A tryptophan on a strand of the target lies beside helices bearing tyrosines, aliphatic side chains and a cluster of acidic residues. This surface, on a plasmid stabilization system protein from Cytophagales, is the site for a series of variants of a 121-residue nanobody. Every structure and outcome described here is a computed prediction, and none has been measured.

Target sequence: MNLIWEPDAKEDVRLIYAQLYDHSPALADDWSDELEKKVTTLLNFPEMGRLVPELQIRFIREVFVRRFRLVYQYQDNVVRVLAIRPMGRPLGKI

Starting binder sequence: QVQLQESGGGLVQPGGSLRLSCAASGGSAIVAVLSWVRQAPGEGREWVSSIRLRDGATFYADSVKGRFTIARDNVKNTLYLLMDSLKSDDTAVYYCAKAIDFAGHYIRVHWGQGTQVTVSS

Numbering runs sequentially along each chain, without an antibody scheme. At the start, the binder's CDR1 loop lies against target Asp33 and Glu36, its CDR2 offers Arg54 to that same glutamate, and its CDR3 reaches from target Trp5 to Tyr21. Each round makes its replacements in the best design so far.

## Round 1: Ala103His

Binder Ala103, in CDR3, rests against target Trp5 and Lys10. Is Ala103His predicted to be harmful or helpful?

Helpful, apparently, and it is carried forward. The histidine keeps the Trp5 contact and forms hydrogen bonds to target Glu36 and, through the backbone, to Lys10. A longer, polar side chain probably pays by reaching an acid that alanine cannot.

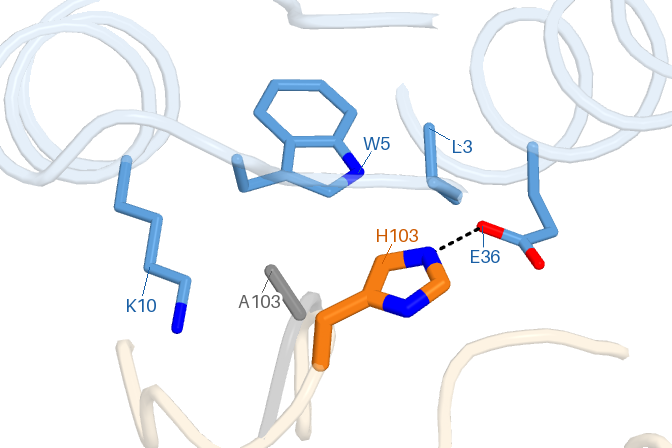
Ala103His near target Leu3, Trp5, Lys10 and Glu36, with the old side chain gray, the new one orange and target residues blue. Each close-up shows one of several predicted models, with close polar atoms joined by dashes; the description keeps to bonds found in a majority of the models.

## Round 2: Gly27Tyr and Ile30His

In the binder's CDR1, Gly27 only grazes target Asp29, while Ile30 lies against Asp33, Glu36 and Lys37 and has a backbone hydrogen bond to Asp33. With Gly27Tyr and Ile30His, would the modelled complex be more or less stable?

Much less stable, and no reliable pose emerges. Either a crowded, less flexible loop or the loss of aliphatic packing could be responsible.

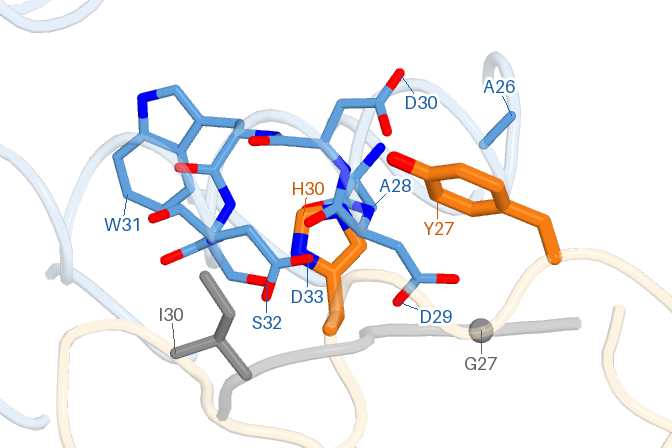
Gly27Tyr and Ile30His laid onto the earlier pose, near target Asp29, Ser32 and Asp33.

## Round 3: Ser28Thr and Ile107Val

Binder Ser28, in CDR1, touches target Asp29 and hydrogen bonds to Asp33. Binder Ile107, in CDR3, sits against target Arg14 and Tyr17. Would the variant with Ser28Thr and Ile107Val be expected to bind less well than the best design so far?

Yes, far less well, and its position on the target is uncertain. One side chain gains a carbon and the other loses one, but this pair alone cannot show which matters.

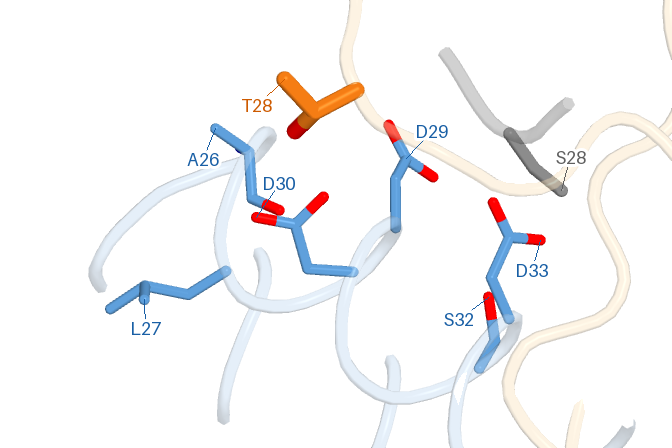
Ser28Thr from the double variant, laid onto the earlier pose near target Asp29, Ser32 and Asp33.

## Round 4: His103Gly

Binder His103 contacts target Trp5 and makes hydrogen bonds with Lys10 and Glu36. Is binding predicted to be better with His103Gly?

No, much worse, with no dependable model of the complex. Glycine lacks even the methyl group of the original alanine, so it probably gives up packing on Trp5 as well as the Glu36 bond, and it may loosen CDR3.

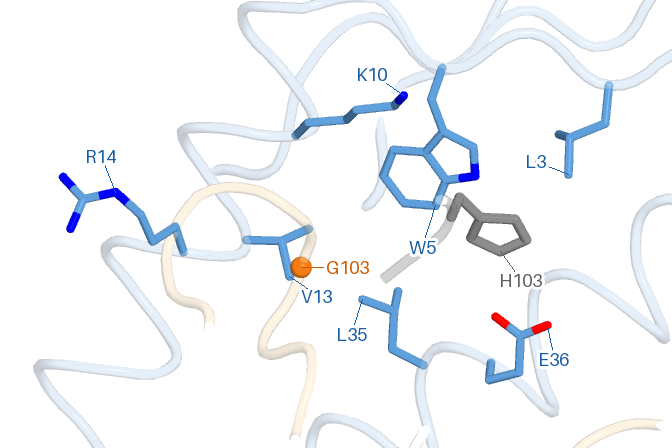
His103Gly laid onto the earlier pose, near target Trp5, Lys10 and Glu36.

## Round 5: Ile107Val

Binder Ile107, which leans on target Arg14 and Tyr17, now changes alone. Is Ile107Val harmful or helpful in the prediction?

Very harmful, apparently, leaving no trustworthy pose. The shorter valine may fail to fill the space beside the arginine's chain and the tyrosine ring. This replacement would be enough to account for round 3, although that does not clear Ser28Thr.

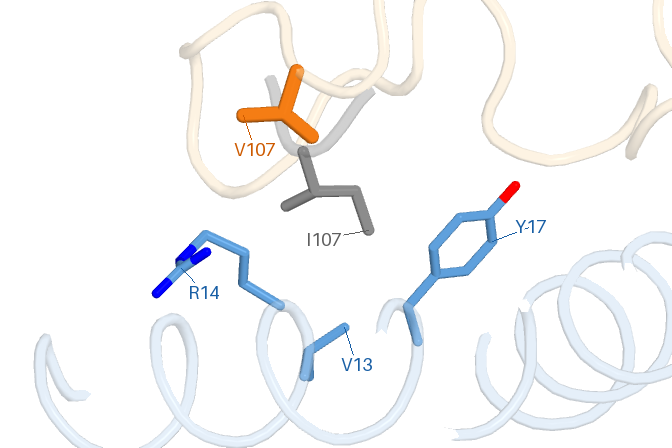
Ile107Val laid onto the earlier pose, beside target Val13, Arg14 and Tyr17.

## Round 6: Ile107Val and Val109Ile

Binder Ile107 meets target Arg14 and Tyr17, whereas its CDR3 neighbor Val109 has no consistent partner on the target. If Ile107Val and Val109Ile went in together, would the computed complex be more or less stable?

Far less stable, and again the binder cannot be placed with confidence. A carbon added two positions along does not seem to make up for the one removed.

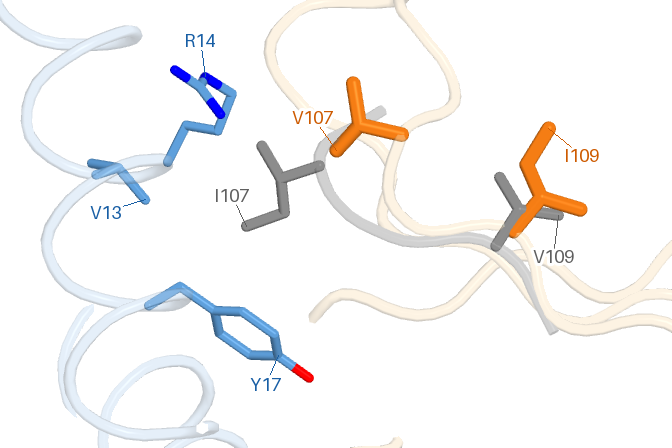
Ile107Val and Val109Ile laid onto the earlier pose, with target Val13, Arg14 and Tyr17.

## Round 7: Ile30Trp

Binder Ile30 covers target Asp33, Glu36 and Lys37. Would the Ile30Trp variant be predicted to bind less well than the best design so far?

Yes, less well. Tryptophan touches the same residues and keeps the backbone hydrogen bond to Asp33, so the contacts do not explain the decline. Its extra bulk finds no new partner.

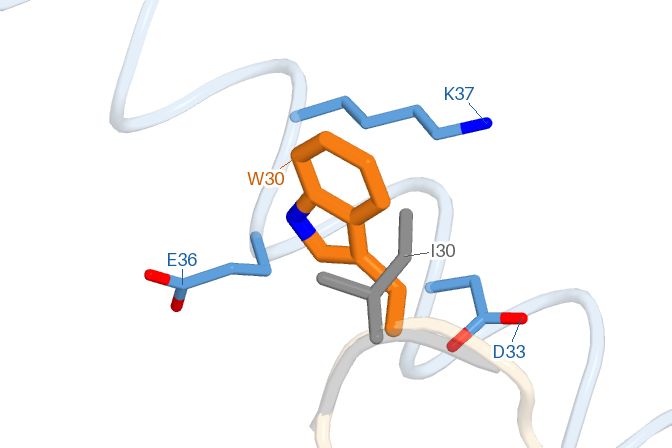
Ile30Trp beside target Asp33, Glu36 and Lys37.

## Round 8: Phe102Tyr

Binder Phe102, in CDR3, nestles among target Trp5, Val13 and Leu35. Does Phe102Tyr give better predicted binding?

No, far worse, and the pose is unresolved. These target side chains form a hydrophobic patch, where an added hydroxyl would probably shed its water without finding another hydrogen bond partner, or simply not fit.

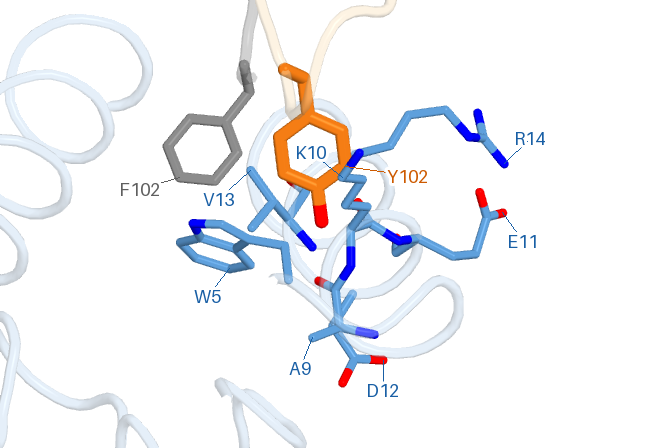
Phe102Tyr laid onto the earlier pose, near target Trp5, Lys10 and Val13.

## Round 9: Ser28Asp

Binder Ser28 lies by target Asp29 and forms a hydrogen bond with Asp33. Is Ser28Asp computed to be harmful or helpful?

Strongly harmful, apparently, with no convincing pose to inspect. A carboxylate beside these aspartates would likely be repelled, though its greater size and the loss of the serine hydroxyl may also matter.

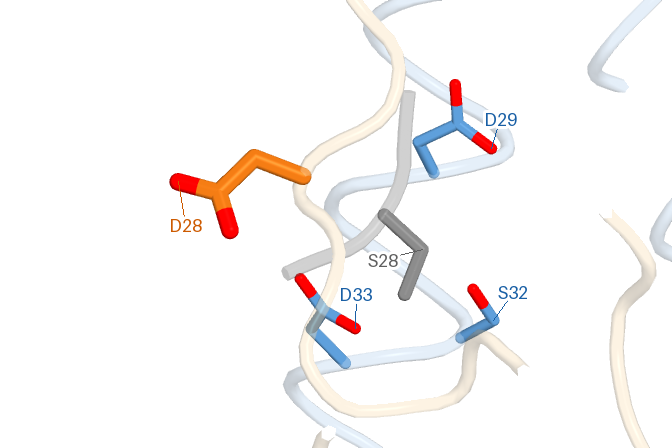
Ser28Asp laid onto the earlier pose, beside target Asp29, Ser32 and Asp33.

## Round 10: Val31Tyr and His110Ile

Binder Val31, in CDR1, touches target Ser32 and Glu36 and has a backbone hydrogen bond to Asp33. Binder His110, in CDR3, rests on target Tyr21. Would Val31Tyr with His110Ile make the modelled complex more or less stable?

Less stable, and the new contacts cannot be read reliably. Tyrosine may be too large for the valine's place, or isoleucine may suit Tyr21 less than a flat ring does. The two effects cannot be separated.

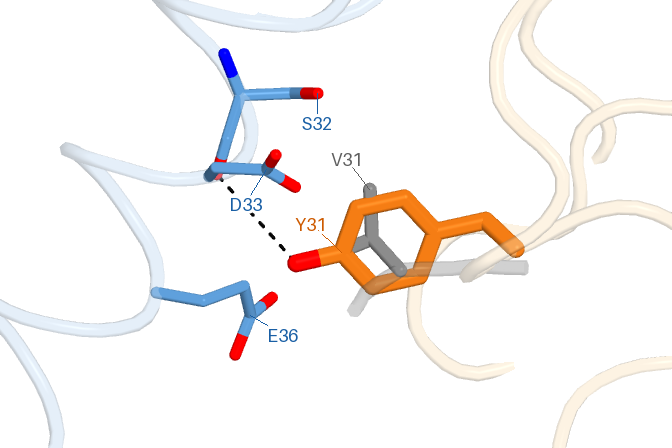
Val31Tyr from the double variant, near target Ser32, Asp33 and Glu36.

## Round 11: Phe102Asp

The ring of binder Phe102 contacts target Trp5, Val13 and Leu35. Would the Phe102Asp variant be expected to bind less well than the best design so far?

Yes, much less well, without a credible pose. Aspartate removes the ring and brings a charge to a greasy surface. Together with Phe102Tyr, this suggests that the patch needs a wholly nonpolar partner.

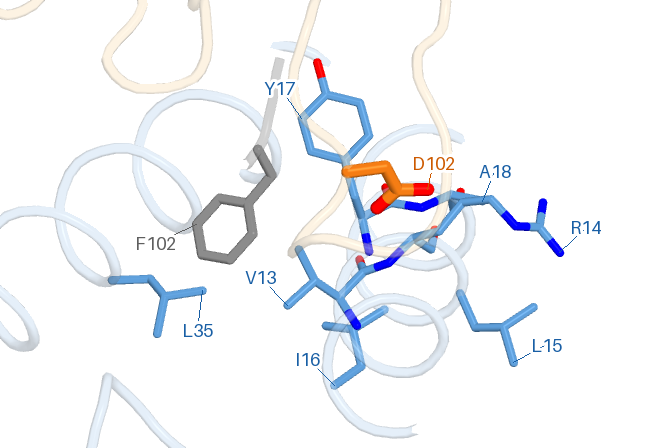
Phe102Asp laid onto the earlier pose, near target Val13, Tyr17 and Leu35.

## Round 12: Ser28Thr

Binder Ser28, the partner of target Asp29 and Asp33, becomes threonine with nothing else changed. Is modelled binding better with Ser28Thr?

No, far worse, and no firm placement results. Threonine keeps a hydroxyl, so its added methyl probably crowds the contact or alters the loop's shape. Since aspartate also fares badly, this position seems to have little room in the present pose. Each replacement from round 3 is therefore damaging alone.

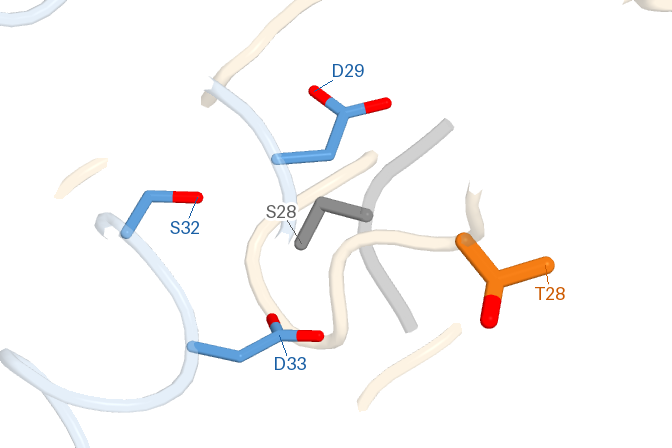
Ser28Thr beside target Asp29, Ser32 and Asp33.

## Round 13: Arg108Phe

Binder Arg108, in CDR3, lies along target Tyr17 and Tyr21. Is Arg108Phe predicted to be harmful or helpful?

Helpful, apparently, and it joins His103 in the best design so far. The phenylalanine does not stack on the tyrosines and only brushes target Arg14, while the whole pose shifts. Binder Gln3 now meets target Tyr21, and target Asp29 gains a backbone hydrogen bond from binder Ser28 and packing from Ala29. Both binder residues lose their hydrogen bonds to target Asp33, and binder Ile30 leaves target Glu36. The gain probably comes from this reseating, since the ring's own contact hardly explains it.

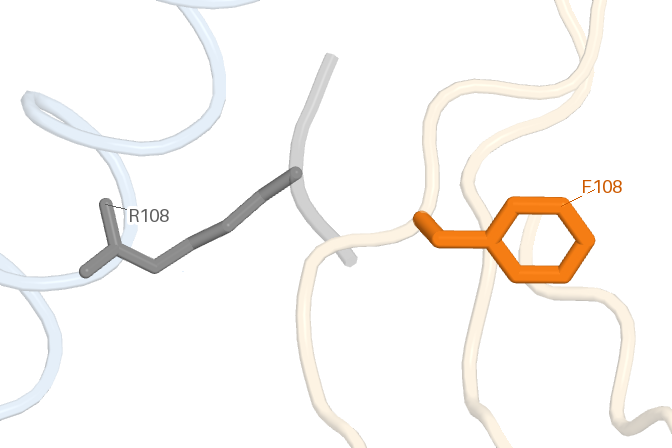
Arg108Phe, with the old binder laid onto the new pose and no target residue close enough to be drawn.

## Round 14: Ala29Ser and Ile100Leu

In the shifted pose, binder Ala29 in CDR1 touches target Asp29, and binder Ile100 in CDR3 touches target Ser32. With Ala29Ser and Ile100Leu, would the computed complex be more or less stable?

Much more stable, and both are carried forward. Ser29 stays against target Asp29 and adds hydrogen bonds to Ser32 and Asp33, while Leu100 reaches target Tyr17 as well as Ser32. Elsewhere, binder His103 gains target Leu3 and binder Val109 gains target Arg14. Binder Gln3 and Phe102 part from target Tyr21 and Val39 respectively, and binder Val31 loses its backbone bond to target Asp33.

A small hydroxyl plausibly suits the polar helix surface, and leucine's later branch point may improve its reach to the tyrosine. Neither replacement can take the credit alone.

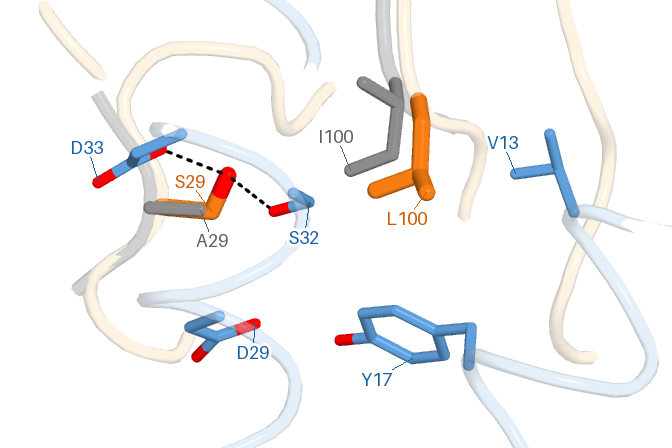
Ala29Ser and Ile100Leu with target Val13, Tyr17, Asp29, Ser32 and Asp33.

## Round 15: His105Phe

Binder His105, in CDR3, sits against target Leu3 and Trp5 and hydrogen bonds to the Leu3 backbone. Would the His105Phe variant be predicted to bind less well than the best design so far?

Yes, less well. Phenylalanine retains the packing but cannot form the hydrogen bond. Binder Ile107 also loses target Trp5, and binder Val109 loses target Arg14. The strand's backbone seems to reward a ring with a polar atom.

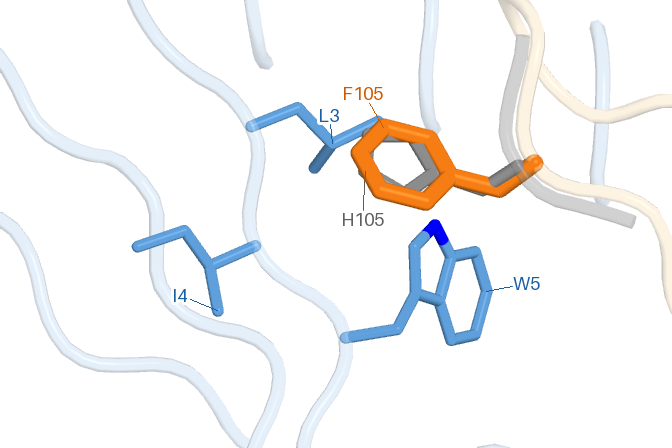
His105Phe beside target Leu3, Ile4 and Trp5.

## Round 16: Leu100Glu and His105Gln

Binder Leu100 contacts target Tyr17 and Ser32, while binder His105 holds the target strand at Leu3 and Trp5. Is binding expected to be better with Leu100Glu and His105Gln?

No, much worse, and the complex has no well-defined arrangement. Burying a charge in place of leucine could be costly, as could trading the histidine ring for a flexible amide. Their shares of the loss are unknown.

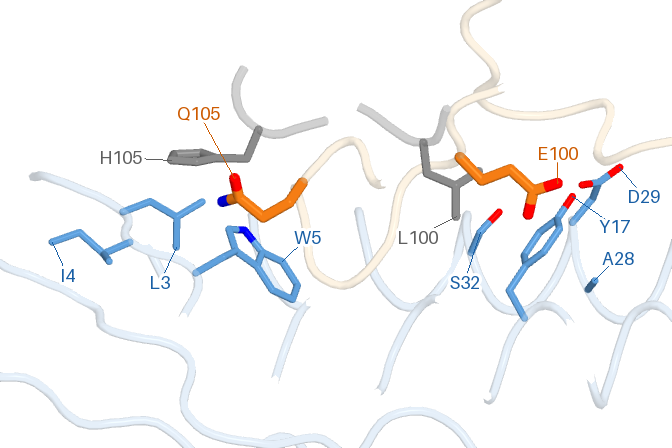
Leu100Glu and His105Gln laid onto the earlier pose, near target Leu3, Trp5, Tyr17, Asp29 and Ser32.

## Round 17: Val31Ile

Binder Val31 now rests on target Glu36. Is Val31Ile harmful or helpful in the prediction?

Neither, apparently, so valine stays. Isoleucine touches target Ser32 as well as Glu36, while binder Val109 loses target Arg14. There seems to be room for an extra carbon but no net benefit from it.

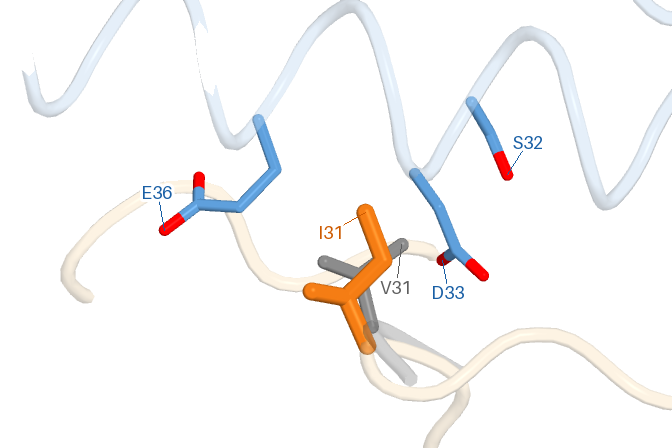
Val31Ile beside target Ser32, Asp33 and Glu36.

## The best design and what the target wants

The best design overall comes from round 14. It carries Ala29Ser, Ile100Leu, Ala103His and Arg108Phe, has a confidently modelled interface, and is predicted to bind far better than the start.

Final binder sequence: QVQLQESGGGLVQPGGSLRLSCAASGGSSIVAVLSWVRQAPGEGREWVSSIRLRDGATFYADSVKGRFTIARDNVKNTLYLLMDSLKSDDTAVYYCAKALDFHGHYIFVHWGQGTQVTVSS

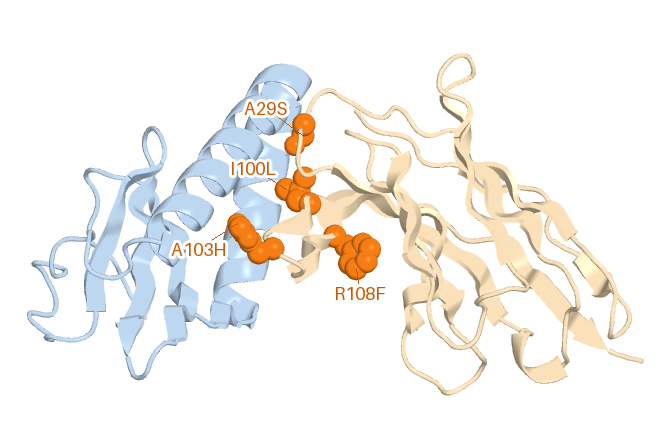
The whole final complex, with the target pale blue, the binder pale orange and the side chains that differ from the start as orange spheres.

The predictions favor closely fitted hydrophobic side chains in the binder's CDR3: Phe102 against target Trp5 and Leu35, and Ile107 among target Trp5, Lys10, Val13 and Arg14. Beside these they favor rings that also form hydrogen bonds, with binder His103 reaching target Glu36 and Thr40 and binder His105 holding the backbone of target Leu3. At binder position 108 they prefer phenylalanine to arginine, probably through its effect on the pose.

Along the target's acidic helix, they favor small, uncharged polar residues at binder positions 28 and 29 and modest aliphatic ones at 30 and 31. Binder Ser29 is supported only as a pair with Leu100, which lies against target Tyr17. Binder Lys98 adds a salt bridge to target Asp29, though no round tests it.

The changes to avoid, as judged before the pose shift, are polarity at binder position 102, glycine at 103, a shorter chain at 107, threonine or aspartate at 28, and tryptophan at 30. In the later pose, the predictions also disfavor a purely nonpolar ring at 105, and glutamate at 100 paired with glutamine at 105.